# A minibinder against a HicB-family antitoxin

Our starting design was a helical minibinder of 67 residues, which sat with its second and third helices against a largely helical surface of a HicB-family antitoxin from Actinomycetes.

The target sequence: MSTFSAVATREGKWWVVDVEGVGTTQGRTTAEAQEMAEDLVAAMKEIEPDKIVLDISFRLPADLVVVYEDARDKQRKAEEAQRTASAASRTLVRRVLAAGLSKRDAARVLGLSPQRISQLTAEPG

The starting binder: SELEELMKKIERLLEEQKKKGNKEWVEFLEAMLNYLKVIEEVGSPDEEKYVKQVKMQISALEWLIEQ

In silico complex, binder last:
Amino acid sequence: MSTFSAVATREGKWWVVDVEGVGTTQGRTTAEAQEMAEDLVAAMKEIEPDKIVLDISFRLPADLVVVYEDARDKQRKAEEAQRTASAASRTLVRRVLAAGLSKRDAARVLGLSPQRISQLTAEPG
Amino acid sequence: SELEELMKKIERLLEEQKKKGNKEWVEFLEAMLNYLKVIEEVGSPDEEKYVKQVKMQISALEWLIEQ
């Protein structure tokens, strides 16, 4: 496995990729830019594409990069917090059912779907 | 705000359950508080829905504690 580094900069409609020590290429999407850069390395170094590890840093203008990275971080945090909160509700569901509520009543009282109640009570599976 | 009031209520409940050593409720309350903090940070158009769901579960916890 041969490892290469590259930086891709947004220029108009294109990602312009500068592969360190190899050369420059471009693509319309990040996926196309990745493929083009891998093909460039394969051709210039005579290495099979599946033997190449290419690390591309895709850079936007500084203001857009900050906004994009911030949005991605917030989405990741929200997903993690939601998973943790959902798992923690298992204890609450079990205790509410043990106190005598039906599954249908528990769903209504806890703001969960009946499917979610069944999921939280059914498995290790 | 409604979100801030709910977070303050959860913080009070959390302190109470820590003093009692109720580890299950502490874990639950910490998860709910973290979720609300993330919702506040992210700013969601569905904030009211999530706050309502947490309120319903906190009310159920309060009922269970009083039993």

Every structure and binding effect I describe was computed, and would need confirming by experiment.

The binder's helix 2 ran along the target from Lys74 to Arg95, with binder Tyr35 over a stretch rich in alanine, and Trp25 and Phe28 against target Leu92. Helix 3 also met Leu92, and reached target Val96, Ala99, Leu101 and the turn around Leu110. Each variant was made from the best design so far and compared with it.

## p.Phe28Asn + p.Ala31Tyr

We began in helix 2, where Phe28 lay against target Ala88, Ser89 and Leu92, and Ala31 grazed Thr84, Ala85 and Ala88. I'd call this pair a big loser for predicted binding. The variant found no reliable placement on the target. Losing a nonpolar ring, crowding a tight spot with tyrosine, or both could have been responsible.

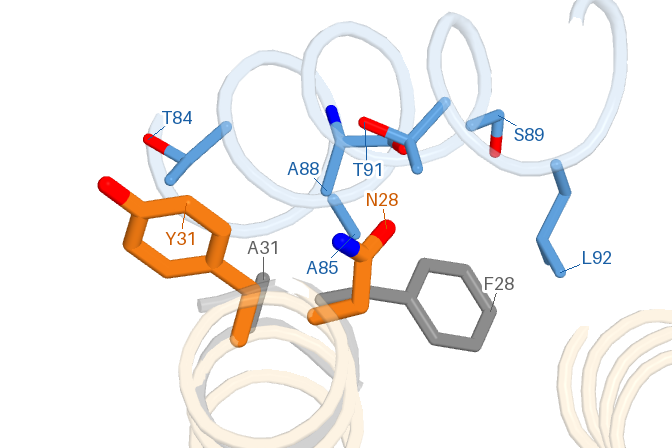
Here are p.Phe28Asn + p.Ala31Tyr near target Thr84, Ala85, Ala88 and Leu92, with old side chains gray, new ones orange and target residues blue. In every panel, a dashed line is a polar contact in that particular model; the description keeps to bonds found in a majority of the models.

## p.Asn22Asp

Asn22, in the loop before helix 2, had no steady contact with the target. Upon p.Asn22Asp, the complex was predicted to form more readily. Asp22 made a salt bridge with target Arg95, although binder Glu24 let go of Thr91 and Met56 of Val109. A similarly sized side chain now carried a negative charge beside an arginine, which likely explained the gain. We kept it.

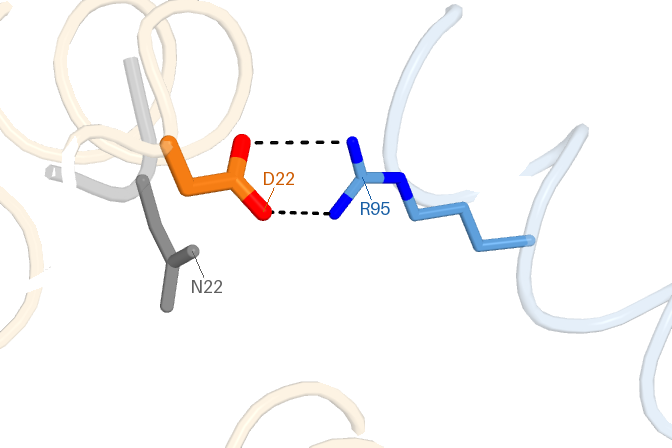
This is p.Asn22Asp beside target Arg95.

## p.Trp25Glu

Trp25, early in helix 2, covered target Thr91, Leu92 and Arg95. According to the prediction, p.Trp25Glu made the binder worse at holding the target. Glu25 paired with Arg95, but Asp22 lost its own bridge, and other contacts shifted. I suspect the variant merely exchanged one salt bridge for another while giving up a broad nonpolar surface.

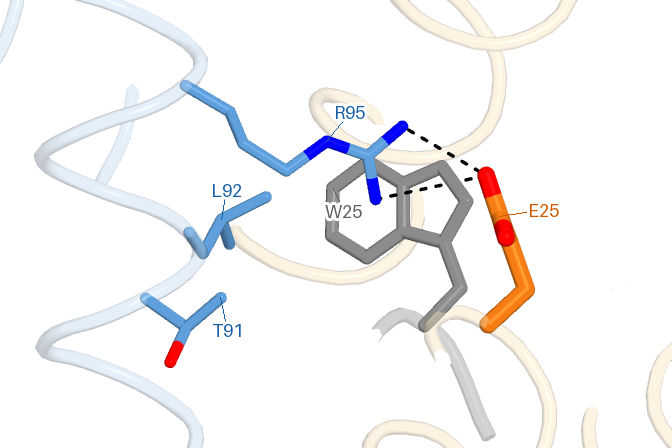
We see p.Trp25Glu with target Thr91, Leu92 and Arg95.

## p.Phe28Val + p.Leu64Glu

These mutations replaced the ring over target Ala88, Ser89 and Leu92, and a helix 3 leucine resting on Arg95 and Val96. In the modelled complex, the variant bound less favorably than the best design so far. Val28 reached only Thr91, while Glu64 bridged to Arg95 but left Val96. Binder Gln57 also lost its hydrogen bond to Ser89. The added charge pair apparently could not repay the lost packing.

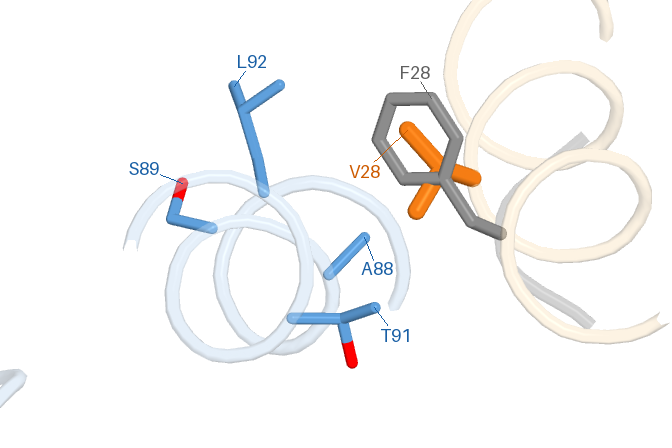
This view shows p.Phe28Val near target Ala88, Ser89, Thr91 and Leu92.

## p.Met32Gln + p.Val38His

Further along helix 2, Met32 touched target Ala85, and Val38 touched Lys77, Ala78 and Ala81. In terms of predicted binding, this pair made the binder superior to the best design so far. Both new residues retained those contacts, and Gln32 added a hydrogen bond to the backbone of Ala85, while binder Glu41 lost its salt bridge to Lys77. The hydrogen bond may have helped, but neither mutation was tried alone. Both went forward.

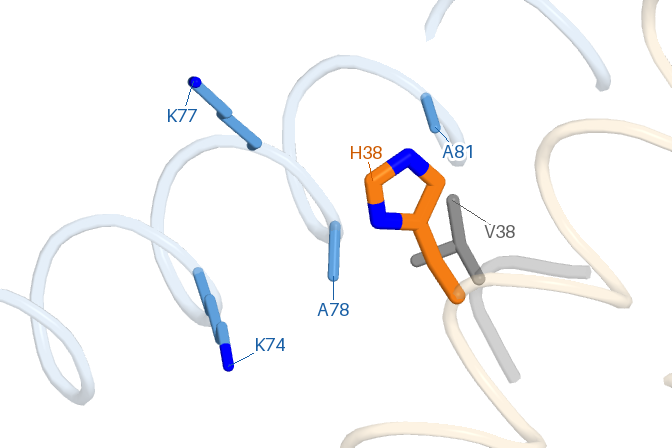
Here p.Val38His appears with target Lys74, Lys77, Ala78 and Ala81.

## p.Met56Tyr + p.Leu64Arg

In helix 3, Met56 leaned on target Leu110 and Gly111, and Leu64 on Arg95 and Val96. Of the two designs, the better predicted binder was the best design so far, by a wide margin. The variant had no dependable bound arrangement. Arginine may have been repelled by Arg95, or tyrosine may have fitted the turn poorly.

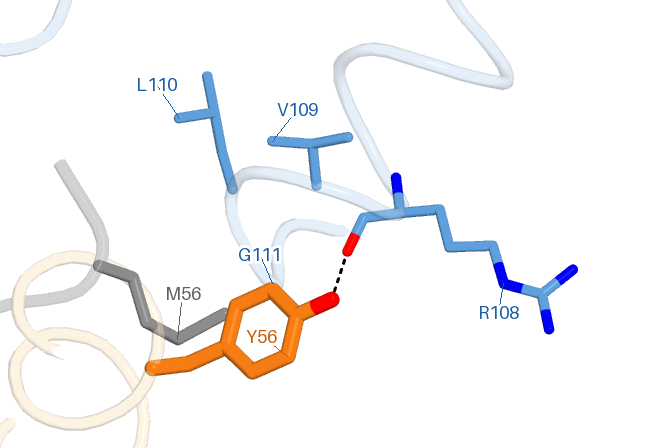
This is p.Met56Tyr beside target Arg108 through Gly111.

## p.Glu24Met + p.Phe28Leu + p.Asn34Glu

Back in helix 2, Glu24 by now formed salt bridges with target Arg94 and Arg95, Phe28 met Ala88, Ser89 and Leu92, and Asn34 brushed Ala81. I'd call this trio a heavy loser for expected binding. No trustworthy position on the target emerged. Removing the acid and the ring together plausibly weakened neighboring anchors, though I couldn't separate the three effects.

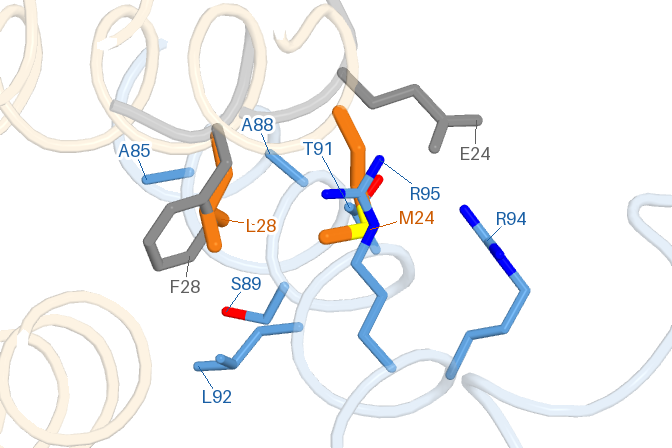
Laid onto the earlier design's pose, p.Glu24Met + p.Phe28Leu appear near target Ala88, Leu92, Arg94 and Arg95.

## p.Met56Lys

Met56, remember, touched target Leu110 and Gly111. Upon p.Met56Lys, the complex was predicted to form about as readily. Lys56 retained only the Leu110 contact, where its hydrocarbon stem could probably stand in for methionine. We stayed with Met56 for this step.

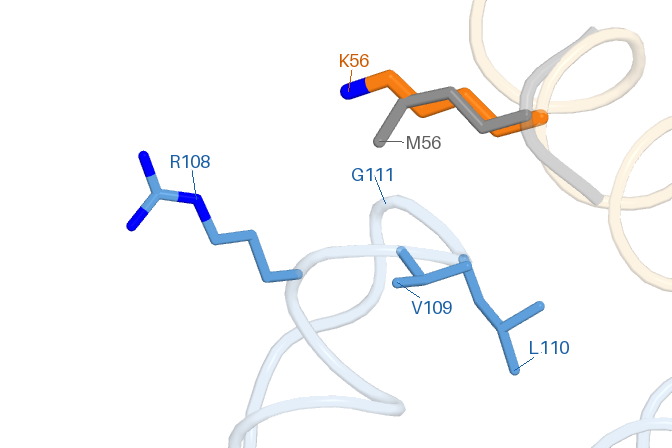
We see p.Met56Lys next to target Arg108 through Gly111.

## p.His38Asn

His38 lay against target Lys77, Ala78 and Ala81. According to the prediction, p.His38Asn left the binder no better or worse at holding the target. Asn38 touched the same residues, suggesting that this spot did not need a ring. Histidine stayed.

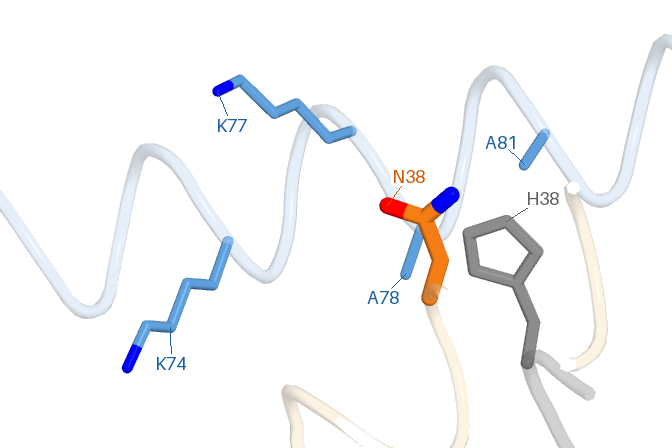
This view shows p.His38Asn with target Lys74, Lys77, Ala78 and Ala81.

## p.Tyr50Ala + p.Met56Lys + p.Gln57Phe

All three sat in helix 3. Tyr50 had no steady target contact, Met56 met Leu110 and Gly111, and Gln57 touched Leu92 and Leu110 while hydrogen bonding to Ser89 and the Leu110 backbone. In the modelled complex, the variant bound more favorably than the best design so far.

Phe57 nestled among target Ser89, Leu92, Leu110 and Leu112. Binder Gln53 took over hydrogen bonding to the Leu110 backbone, and Ala60 met Leu92. Lys56 still touched Leu110, while Ala50 stayed out of contact. Since p.Met56Lys alone had been neutral, my inference is that the ring among the leucines helped most, though it was never isolated. We kept all three.

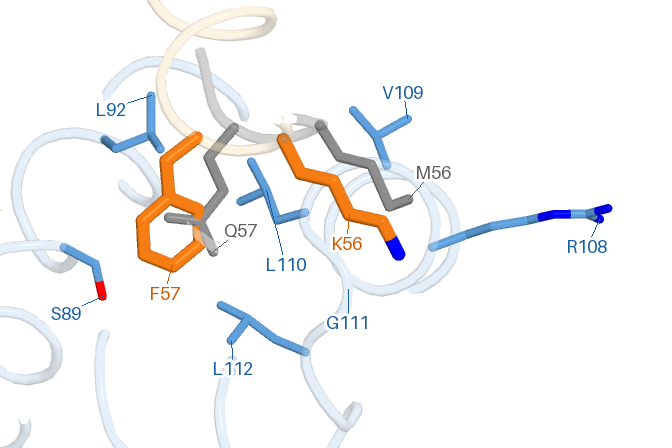
Here are p.Gln57Phe + p.Met56Lys with target Ser89, Leu92, Leu110 and Leu112.

## p.Leu14Ile

Leu14, in helix 1, had no lasting contact with the target. In terms of binding, p.Leu14Ile presumably put the binder on par with the best design so far, as predicted for this complex. Isoleucine made no contact either, and we retained leucine.

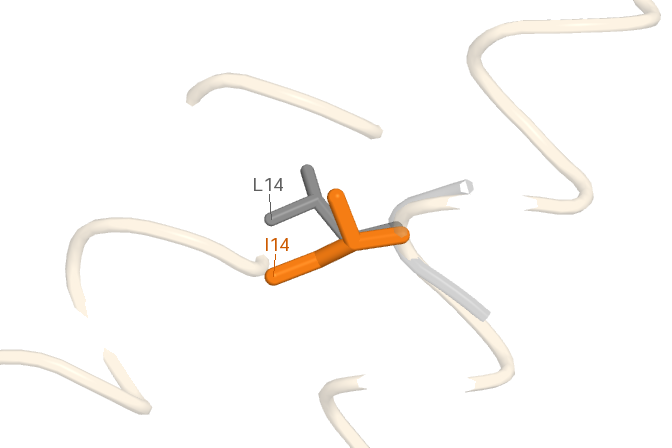
This is p.Leu14Ile, with no target residue close enough to draw.

## p.Trp25His + p.Gln32Trp + p.Leu64Ser

Trp25 covered target Thr91, Leu92 and Arg95, Gln32 hydrogen bonded to the Ala85 backbone, and Leu64 touched Arg95 and Val96. Of the two designs, the best design so far was by far the better predicted binder.

His25 held only Arg95, and Ser64 merely skimmed the target. Trp32 touched Ala85 and hydrogen bonded to Ser89 instead of that backbone. Binder Phe57 and Ala60 lost Leu92, although Leu61 gained it. Shrinking two nonpolar side chains while enlarging another residue seems to have disturbed the fit around Leu92.

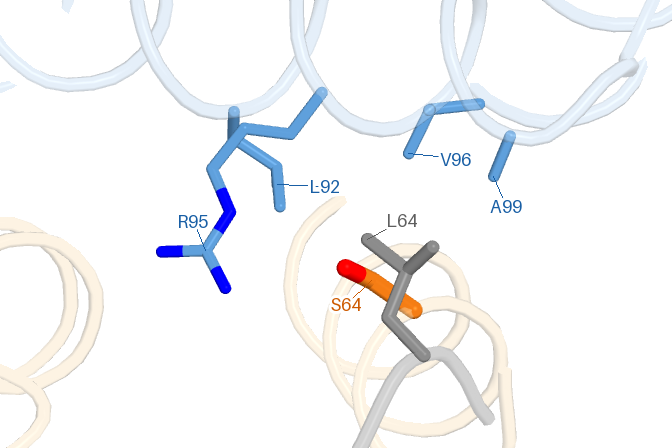
We see p.Leu64Ser near target Leu92, Arg95, Val96 and Ala99.

## p.Asp22Tyr + p.Trp25Leu + p.Tyr35Asn

Asp22 paired with target Arg95, Trp25 covered Thr91, Leu92 and Arg95, and Tyr35 lay across Ala81, Gln82 and Ala85. I'd call this combination a major loser for predicted binding. Where the variant would sit was left uncertain. It had given up a salt bridge and two aromatic contacts, and any of those losses could have mattered.

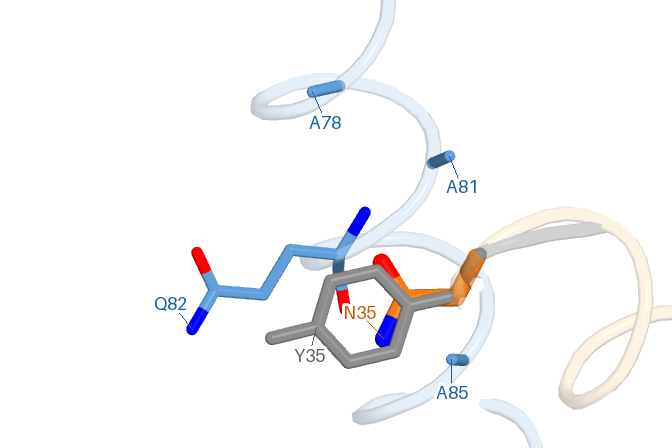
Laid onto the earlier design's pose, p.Tyr35Asn appears with target Ala78, Ala81, Gln82 and Ala85.

## p.Lys8Arg

Lys8 sat in helix 1, clear of the target. Upon p.Lys8Arg, the modelled complex formed about as readily. Arginine preserved the charge and also stayed clear, so little change made sense, and Lys8 remained.

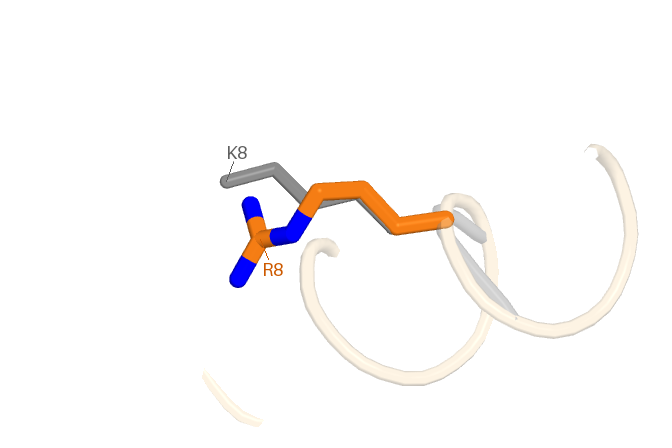
This view shows p.Lys8Arg, with no target residue near enough to include.

## p.Ile65Leu

Ile65, near the end of helix 3, had no steady target contact. According to the prediction, p.Ile65Leu made the binder neither better nor worse at holding the target. Leucine gained no contact, and we did not adopt it.

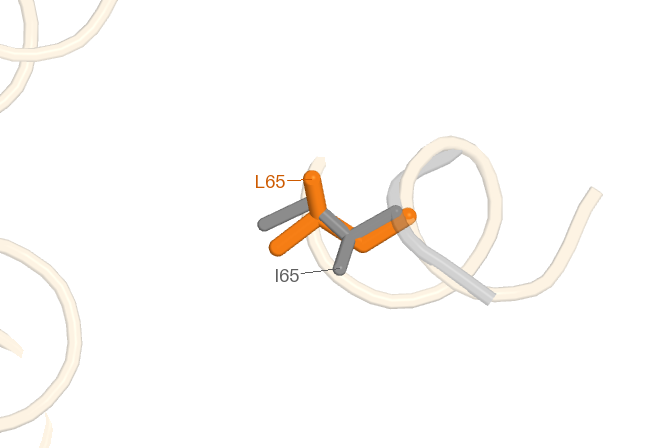
Here is p.Ile65Leu, too far from the target for any of its residues to appear.

## p.Ser59Asn + p.Ile65Leu

Neither Ser59 nor Ile65 engaged the target from helix 3. In the modelled complex, the variant bound about as favorably as the best design so far. The replacements also stayed out of the interface, which likely explained the tie, and neither went forward.

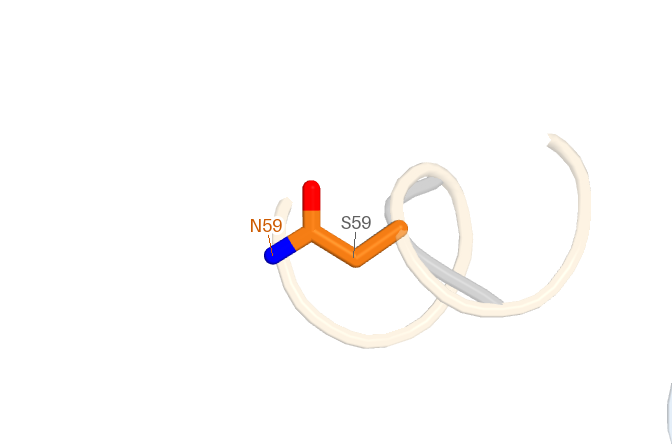
This is p.Ser59Asn, with no target residue within drawing range.

## p.Leu3Ala + p.Lys9Arg + p.Lys19Ala

These three helix 1 residues all lacked steady target contacts. In terms of expected binding, the mutations left the binder level with the best design so far. None of the new side chains engaged the target, and we set them aside.

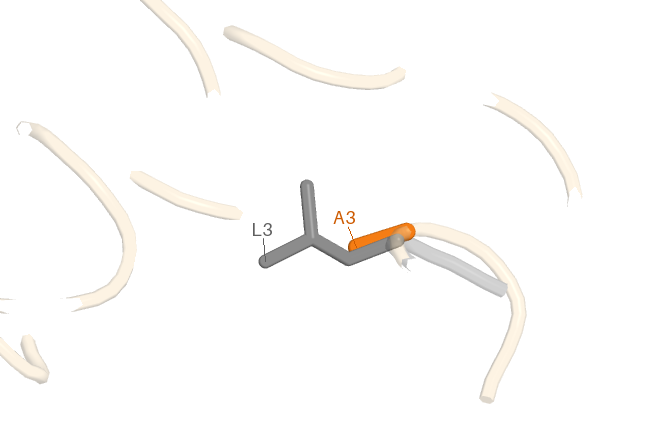
We see p.Leu3Ala, with no target residue nearby to draw.

## p.Asp22Asn + p.His38Thr

Asp22 bridged to target Arg95, and His38 touched Lys77, Ala78 and Ala81. Of the two designs, the better predicted binder was the best design so far. Asn22 made no steady contact, Thr38 missed Ala78, and binder Ala31 lost Ala85. This fitted the earlier benefit of aspartate at position 22, although threonine may have shared the cost.

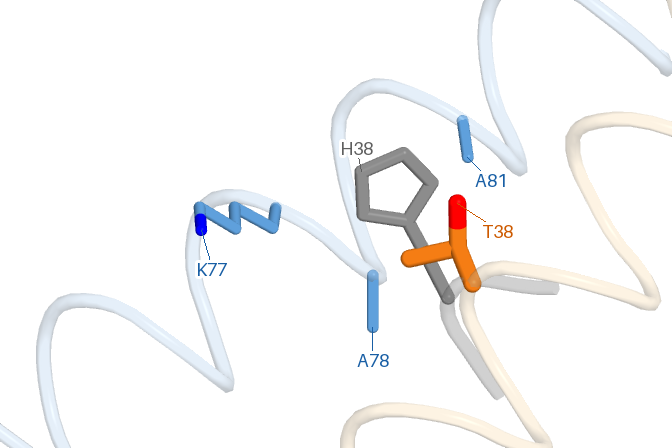
This view shows p.His38Thr with target Lys77, Ala78 and Ala81.

## p.Phe28Tyr + p.Val42Gly + p.Leu64Ser

Phe28 rested on target Ser89 and Leu92, Val42 in helix 2 on Lys74, and Leu64 on Arg95 and Val96. I'd call this set a loser for predicted binding. Tyr28 retained the ring's contacts and added Ala88, but Gly42 scarcely reached Lys74 and Ser64 held only Val96. Binder Lys56 also lost Leu110, and Phe57 lost Ser89. Reduced packing, or glycine loosening the helix, could have been the cause, so I couldn't judge tyrosine separately.

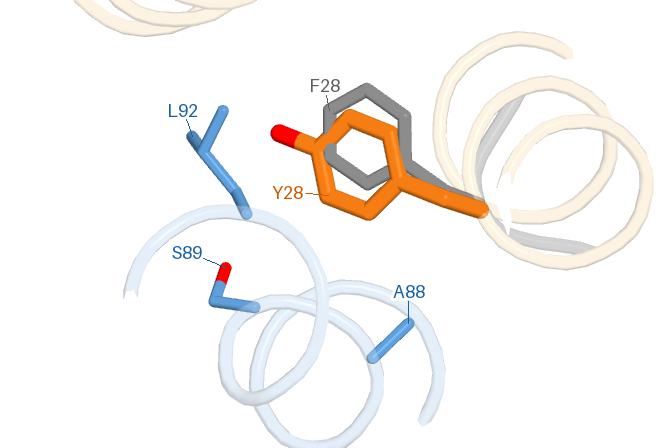
Here p.Phe28Tyr appears with target Ala88, Ser89 and Leu92.

## The final design and what the target wanted

The best design overall carried p.Asn22Asp + p.Met32Gln + p.Val38His + p.Tyr50Ala + p.Met56Lys + p.Gln57Phe. It was predicted to bind far better than the start, with a confidently modelled interface.

Its sequence: SELEELMKKIERLLEEQKKKGDKEWVEFLEAQLNYLKHIEEVGSPDEEKAVKQVKKFISALEWLIEQ

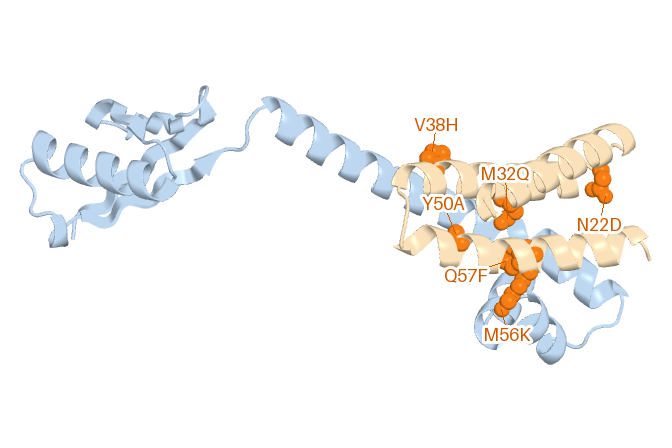
The whole final complex shows the target in pale blue, the binder in pale orange and side chains differing from the start as orange spheres.

So what did the predictions favor? At the center, they favored large nonpolar side chains around target Leu92: binder Trp25, Phe28 and Phe57, the last also reaching Leu110 and Leu112. Binder Trp63 and Leu64 extended that cover to target Val96, Ala99 and Leu101. At the edge, they favored an acid at binder position 22 facing Arg95, with Glu24 pairing with both Arg94 and Arg95.

Along the target's alanine-rich stretch, the best design had a small Ala31, a hydrogen-bonding Gln32 and a broad Tyr35, with Val42 beyond them against Lys74. There was latitude at position 38, for histidine or asparagine, and at 56, for methionine or lysine. Mutations confined to positions outside the interface made little predicted difference.

What the predictions disfavored was trading nonpolar cover for smaller or charged side chains, even for a new salt bridge. Every variant replacing Trp25, Phe28 or Leu64 fared worse, though only Trp25 was changed alone. The favored binder kept its rings against the target's leucines and placed its acids beside them, within reach of the arginines.